Engineer: The target is an FHA domain protein from Sorangium.

Target sequence: MLTFAALCAQSRAISRMAFDRKYPHAWLLRELGPDDQPPPSFKTLVAGTAPGMSGQPISSRHRISSGMIATSHGCELLPVAKRPESPWQDRILIGRALNSDVVLRDASVSKVHAHISVLVADTPMLHARKSTNGTFLNDRLLAPSGDGVPLRSGDMLQLGNVLCEFIVNADLYRLVAR

Starting binder: GSLTASEIFDLVLEKYSKPDGDSDNIDFDVSKDEDGNTILEFVVYLPNEDGKYTEDPNNPIILIFKVPA

Backbone model:
């Protein structure tokens, strides 16, 4: 699991050009839940069960600026890239299945949950599939369709109960290089 | 002509996903043979007569496709 803190530590004094060469792709910044968090601090107490566990948007929290999840140090960084040997020429698969290009290990995520079209244009397209718990973009439930919806840096994706921020590499670099 | 890996994937999910469209009843695996062809294997769990997804001797169905390189 790659975290924002680990990326920062690995990327000290890296140039923008070298960073783009190393990471020729966008990212999902996954907010870690209570069960995914790093070893707990003695001073950190998290209590309460959040409503909206399934089929409802959990991103009813305040819309955050690009990269806010990354600065918490409690986020996972997931490359939006095809895995080696991926046979899906036209897409990046997202889901709980271990053969996905982006693997989200959460019971609320369907095995085949969504995909992102691999297109030439600078506008990646998110395609939601039918799923028990749904796919939300900026708090809006997506209908399953073949047309897809455009993704922009800073967009908040919710796949089941998993909240992610989509961020382009240039924007992640600005956070890392600070 | 021949179908792509993505087209086969979409057809299998369309035919065998749960009635709500969820694909949690389908596992898949991807490999290559000695000639570099893509091998797609799907393990499909079907509902019984009561509509429940429990194991029985006729579950799962295994589908294997070879996609030329």
């Amino acid at each position: 699991m790659l975290t924002f803190a680990a990326l920062c530590a690995q990327s000290r004094a890296i140039s923008r050009m070298a960073f783009d060469r190393k990471y020729p792709h966008a990212w999902l910044l996954r907010e870690l839940g209570p069960d995914d968090q790093p070893p707990p601090s003695f001073k950190t107490l998290v209590a309460g069960t959040a409503p909206g566990m399934s089929g409802q948007p959990i991103s009813s929290r305040h819309r955050i600026s690009s990269g806010m999840i990354a600065t918490s140090h409690g986020c996972e960084l997931l490359p939006v890239a095809k895995r080696p040997e991926s046979p899906w020429q036209d897409r990046i698969l997202i889901g709980r299945a271990l053969n996905s290009d982006v693997v989200l290990r959460d019971a609320s995520v369907s095995k085949v949950h969504a995909h992102i079209s691999v297109l030439v244009a600078d506008t990646p397209m998110l395609h939601a599939r039918k799923s028990t718990n749904g796919t939300f973009l900026n708090d809006r439930l997506l209908a399953p369709s073949g047309d897809g919806v455009p993704l922009r840096s800073g967009d908040m994706l919710q796949l089941g109960n998993v909240l992610c921020e989509f961020i382009v590499n240039a924007d992640l670099y600005r956070l890392v290089a600070r | 002509g021949s179908l792509t890996a993505s087209e086969i994937f979409d057809l299998v999910l369309e035919k065998y996903s749960k009635p709500d469209g969820d694909s949690d009843n389908i596992d898949f695996d991807v490999s290559k043979d000695e000639d570099g062809n893509t091998i797609l294997e799907f393990v499909v769990y079907l509902p019984n007569e009561d509509g429940k997804y429990t194991e029985d001797p006729n579950n799962p169905i295994i589908l294997i496709f070879k996609v030329p390189a």

Analyst: All structures and binding effects here are computed predictions, not measurements.

Engineer: The first round pairs L13M with F28K. The binder's Leu13, in the first helix, touches target Val112 and Arg129. Its Phe28, in the first strand, rests against target Trp88, Leu93, Ala97, Asn99 and Val112. What happens?

Analyst: The pair is predicted to impair binding severely, so the starting design remains the current lead. No reliable pose emerges. A charged lysine probably suits that largely hydrophobic patch poorly, though methionine may share the blame.

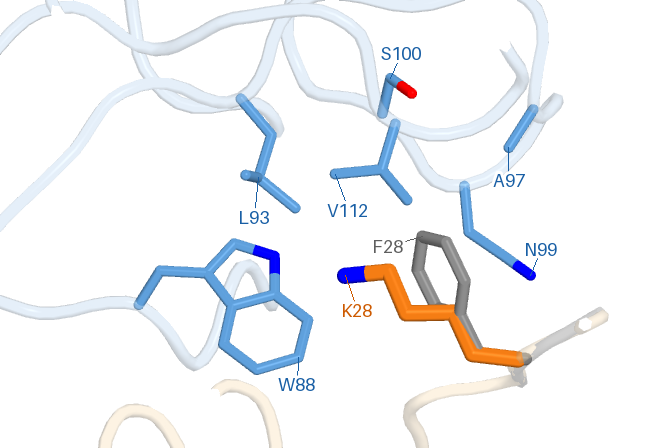
F28K overlaid on the earlier pose near target Trp88, Leu93 and Val112, with the old side chain gray, the new one orange and target residues blue. The close-ups each come from a single predicted structure, whose polar contacts are dashed; the description keeps to bonds found in a majority of the models.

Engineer: What about S23T with N58D? Both are in binder loops. Ser23 touches target Val112 and hydrogen-bonds to its backbone, while Asn58 has no lasting partner.

Analyst: The prediction is essentially level, and neither swap is kept. Threonine repeats serine's contacts, plausibly because it retains a hydroxyl, and Asp58 stays clear of the target.

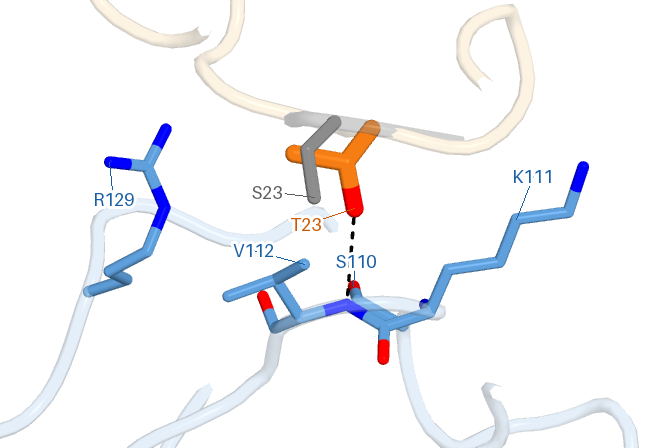
S23T beside target Lys111, Val112 and Arg129.

Engineer: Next is F28W alone. Besides covering that hydrophobic patch, Phe28 hydrogen-bonds through its backbone to target Asn99.

Analyst: This comes out ahead in the prediction and becomes the current lead. Trp28 keeps the backbone bond and sits against target Ala97, Asn99 and Val112, but gives up Trp88 and Leu93. Its broader ring may cover that surface better, although the contacts alone don't explain the gain.

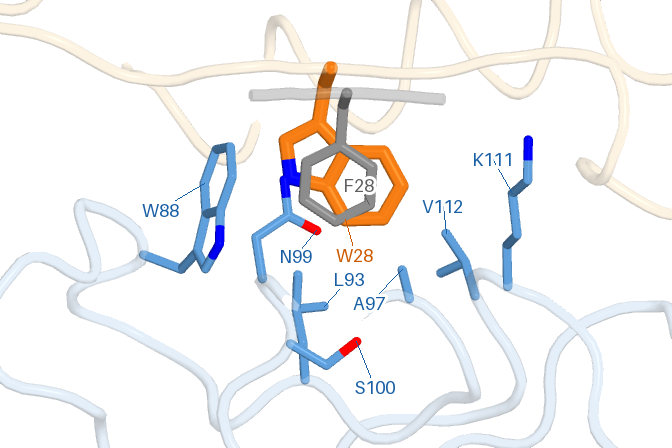
F28W among target Trp88, Leu93, Ala97, Asn99 and Val112.

Engineer: And L11E with N58D? Neither the binder's helical Leu11 nor its Asn58 engages the target consistently.

Analyst: Predicted binding hardly moves, so the current lead stands. Neither new acid finds a target partner, which probably explains the indifference.

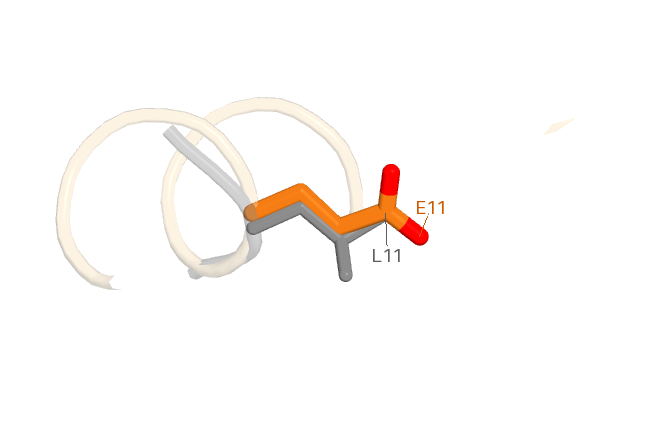
L11E, with no target residue near enough to draw.

Engineer: Now G21Y and W28Y. Gly21, in the binder loop after the helix, only grazes target Lys130. Trp28 lies on target Ala97, Asn99 and Val112.

Analyst: Together they come out behind in the prediction and are dropped. Tyr21 finds no stable contact. Tyr28 regains target Trp88 and adds a hydrogen bond to Asn99, but loses Val112. Either reduced hydrophobic cover or unhelpful bulk in the loop could be responsible.

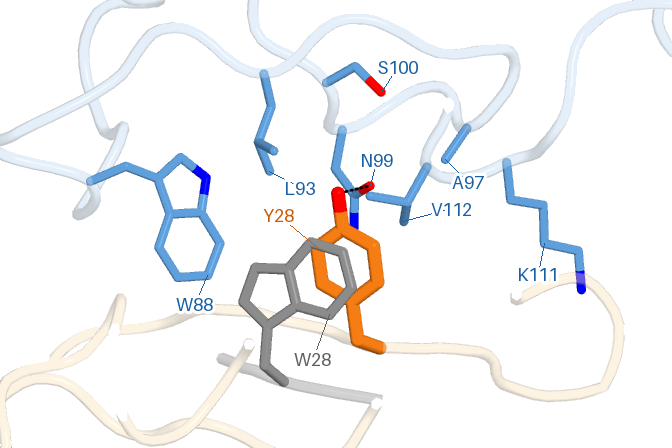
W28Y near target Trp88, Ala97, Asn99 and Val112.

Engineer: What does K52E do? The binder's Lys52 is a loop residue that makes no regular contact with the target.

Analyst: The prediction shows no real change, and the swap is left out. Glu52 is also away from the interface, where reversing a charge seems to matter little.

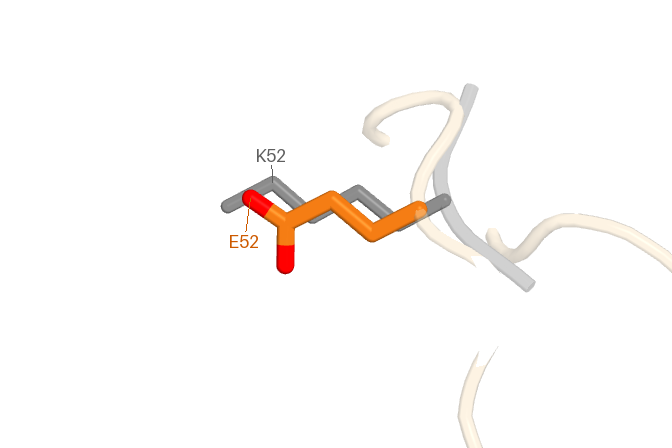
K52E, with no target residue within drawing range.

Engineer: How about L11E by itself, again replacing a helix residue with no target partner?

Analyst: It ties with the current lead in the prediction and isn't adopted. Glu11 stays unengaged, suggesting that this position contributes little to recognition.

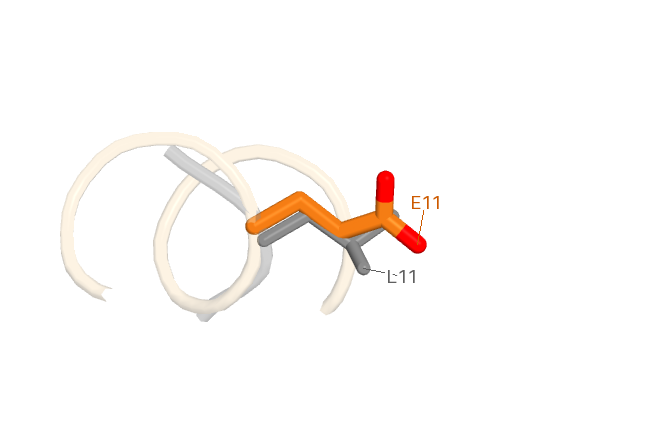
L11E, with no target residue close enough to show.

Engineer: Then G21D, at the glycine that brushes target Lys130?

Analyst: That is predicted to improve binding, and it joins Trp28 in the current lead. Asp21 hydrogen-bonds to target Ser110 and Thr132, including the Thr132 backbone, and touches Ser131. A short carboxylate is well suited to accepting bonds from hydroxyls and backbone amides. The binder's Asp22 gives up its bonds to those hydroxyls and forms a salt bridge with target Arg129, so the gain may reflect the whole loop rearranging.

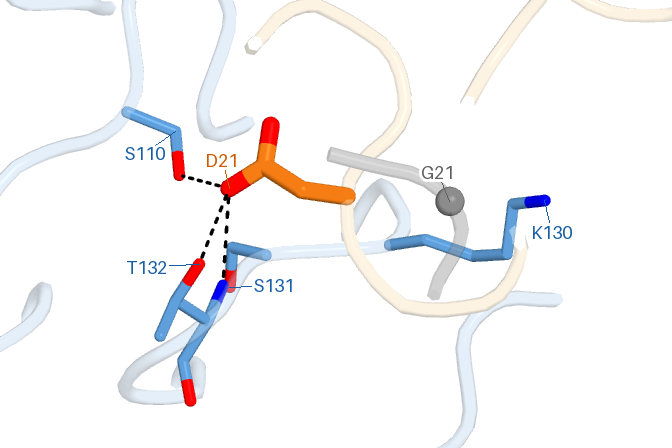
G21D beside target Ser110, Lys130, Ser131 and Thr132.

Engineer: This round combines L13M and D21L. The binder's Leu13 now just skims target Arg129, while Asp21 holds Ser110 and Thr132.

Analyst: The combination is predicted to impair binding and is set aside. Met13 lightly brushes target Val112 and Arg129, Leu21 has no lasting contact, and binder Asp22 loses its Arg129 salt bridge. Leucine's side chain cannot hydrogen-bond, which is the likelier cause, though the swaps aren't separated.

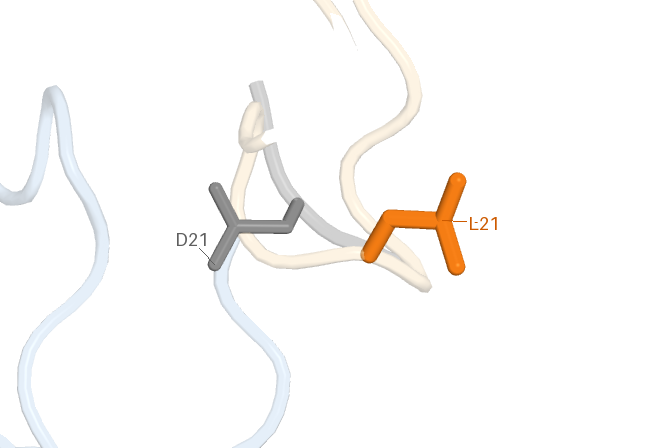
D21L, with the old binder overlaid on the new pose and no target residue near enough to draw.

Engineer: What about D21E with S23L? Asp21 bonds to target Ser110 and Thr132, and Ser23 to the backbone of target Lys111 and Val112.

Analyst: In the prediction, this falls behind the current lead, which stays. Glu21 leaves its predecessor's bonding partners for a salt bridge with target Lys130. Leu23 touches target Val112 and Arg129 but loses the hydrogen bonds. Glutamate may be too long for the site, so charge alone might not suffice, but either swap could cause the loss.

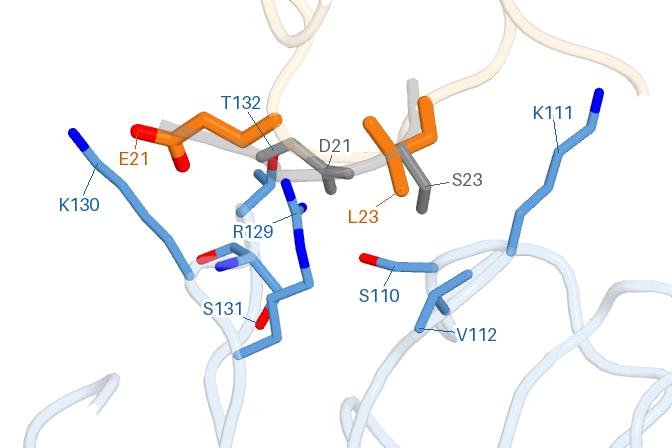
D21E and S23L near target Ser110, Lys111, Val112, Lys130 and Thr132.

Engineer: In the binder's first strand, take I26M and D27S. Ile26 makes a backbone hydrogen bond to target Lys111, and Asp27 a salt bridge with the same lysine.

Analyst: The pair comes out about even in the prediction and isn't carried forward. Met26 preserves the backbone bond, while Ser27 lets go of the target. That salt bridge appears dispensable here, perhaps because water competes for it.

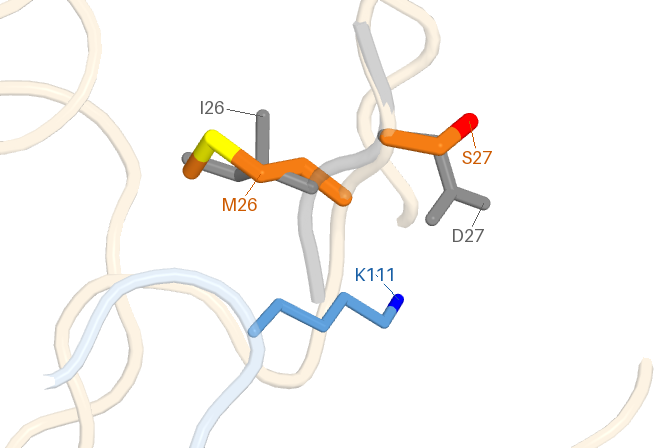
I26M and D27S beside target Lys111.

Engineer: And D22N with P60K? The binder's Asp22 forms salt bridges with target Arg129 and Lys130 and bonds to the Lys130 backbone. Pro60, in the binder's third strand, has no settled contact.

Analyst: These are predicted to improve binding, and both enter the current lead. Asn22 loses the salt bridges but hydrogen-bonds to target Arg129 and the backbones of Val112 and Lys130. Its amide can donate as well as accept, which may suit these partners. Lys60 stays off the target, yet replacing proline could help the strand, so neither swap gets sole credit.

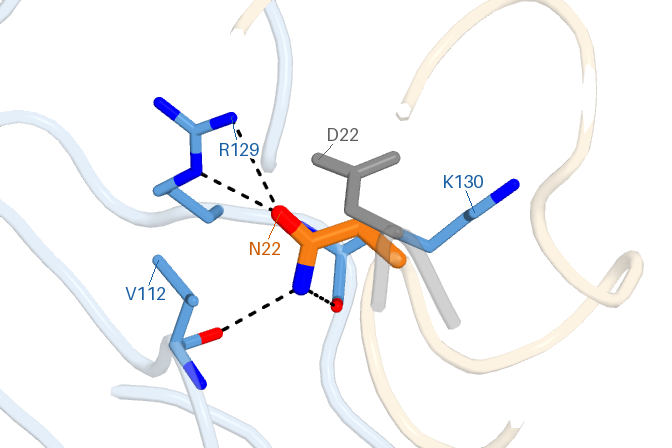
D22N among target Val112, Arg129 and Lys130.

Engineer: What does I26A do, given that Ile26 reaches target Lys111 through its backbone?

Analyst: It comes out behind in the prediction, so isoleucine stays. Ala26 keeps that bond, but binder Ser17 and Lys18 lose theirs to target Lys130, and Asn22 loses its bond to Val112. Since methionine appears tolerated, a large hydrophobic side chain may brace the binder's own loop.

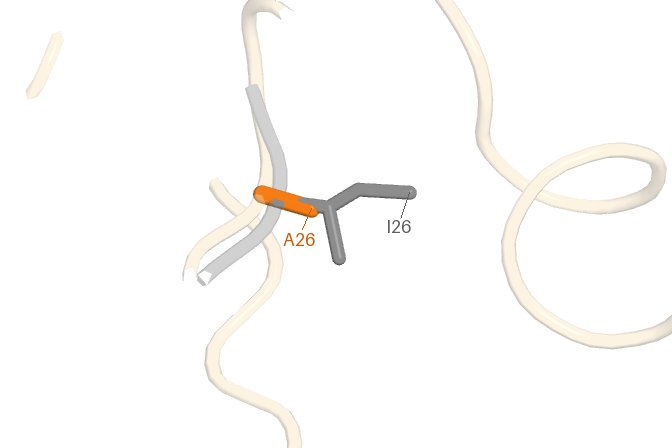
I26A, with no target residue near enough to appear.

Engineer: Consider D24S and D27N. The binder's Asp24, in the loop, bonds to target Lys111 through its backbone, and Asp27 pairs with that lysine's charge.

Analyst: Predicted binding is sharply impaired, and both are discarded. Ser24 hardly reaches Lys111, Asn27 hydrogen-bonds to it, and binder residues 21 to 23 shed some bonds. The earlier tolerance of D27S points toward Asp24 mattering, but removing both acids beside a basic surface could also be the problem.

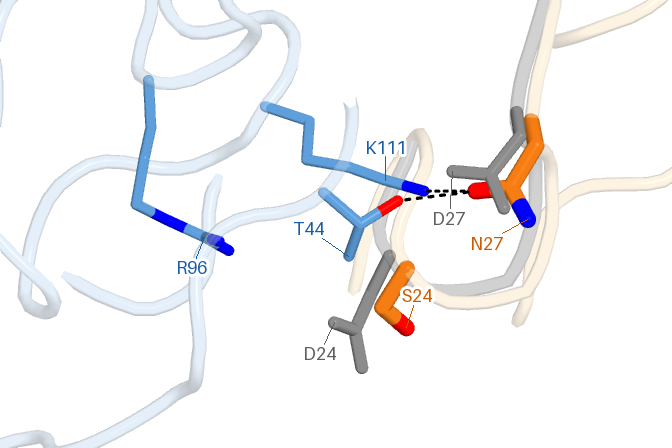
D24S and D27N near target Thr44, Arg96 and Lys111.

Engineer: What about D21G, replacing the aspartate bonded to target Ser110 and Thr132?

Analyst: The reversion is predicted to impair binding, so Asp21 stays. Gly21 merely grazes target Lys130, and binder residues 17 to 19 lose their bonds to that lysine. Binder Asn22 picks up target Thr132, apparently without making up the loss. This supports Asp21 as an anchor for the loop.

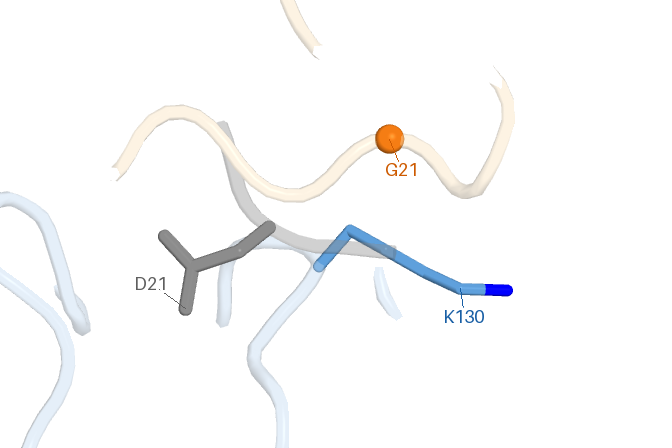
D21G near target Lys130, with the old binder overlaid on the new pose.

Engineer: Which design is best overall?

Analyst: The one carrying G21D, D22N, F28W and P60K. It comes out far ahead of the start in the prediction, with a confidently modelled interface.

Final binder: GSLTASEIFDLVLEKYSKPDDNSDNIDWDVSKDEDGNTILEFVVYLPNEDGKYTEDPNNKIILIFKVPA

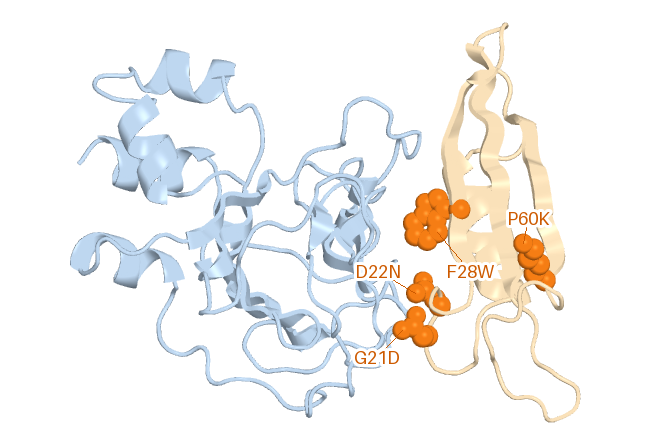
The final complex, with the target pale blue, the binder pale orange and side chains differing from the start as orange spheres.

Engineer: So what does this target want from a binder?

Analyst: The predictions favor hydrophobic cover beside a precisely placed polar loop. Tryptophan at binder position 28 suits the surface around target Ala97, Asn99 and Val112. Binder Ala5, Phe9, Val30 and Leu40 cover target Trp88, and Asp10 pairs with target Arg91 and Arg129, though these positions go untested.

In the loop, the predictions favor aspartate at 21 for target Ser110 and Thr132, probably asparagine at 22, and a small hydroxyl side chain at 23. Position 26 seems to need hydrophobic bulk, while positions 11, 52 and 58 look tolerant. The predictions argue against glycine at 21, alanine at 26 and removing the acids at 24 and 27 together. On evidence from paired swaps only, they also discourage lysine at 28 and longer or bulkier residues at 21.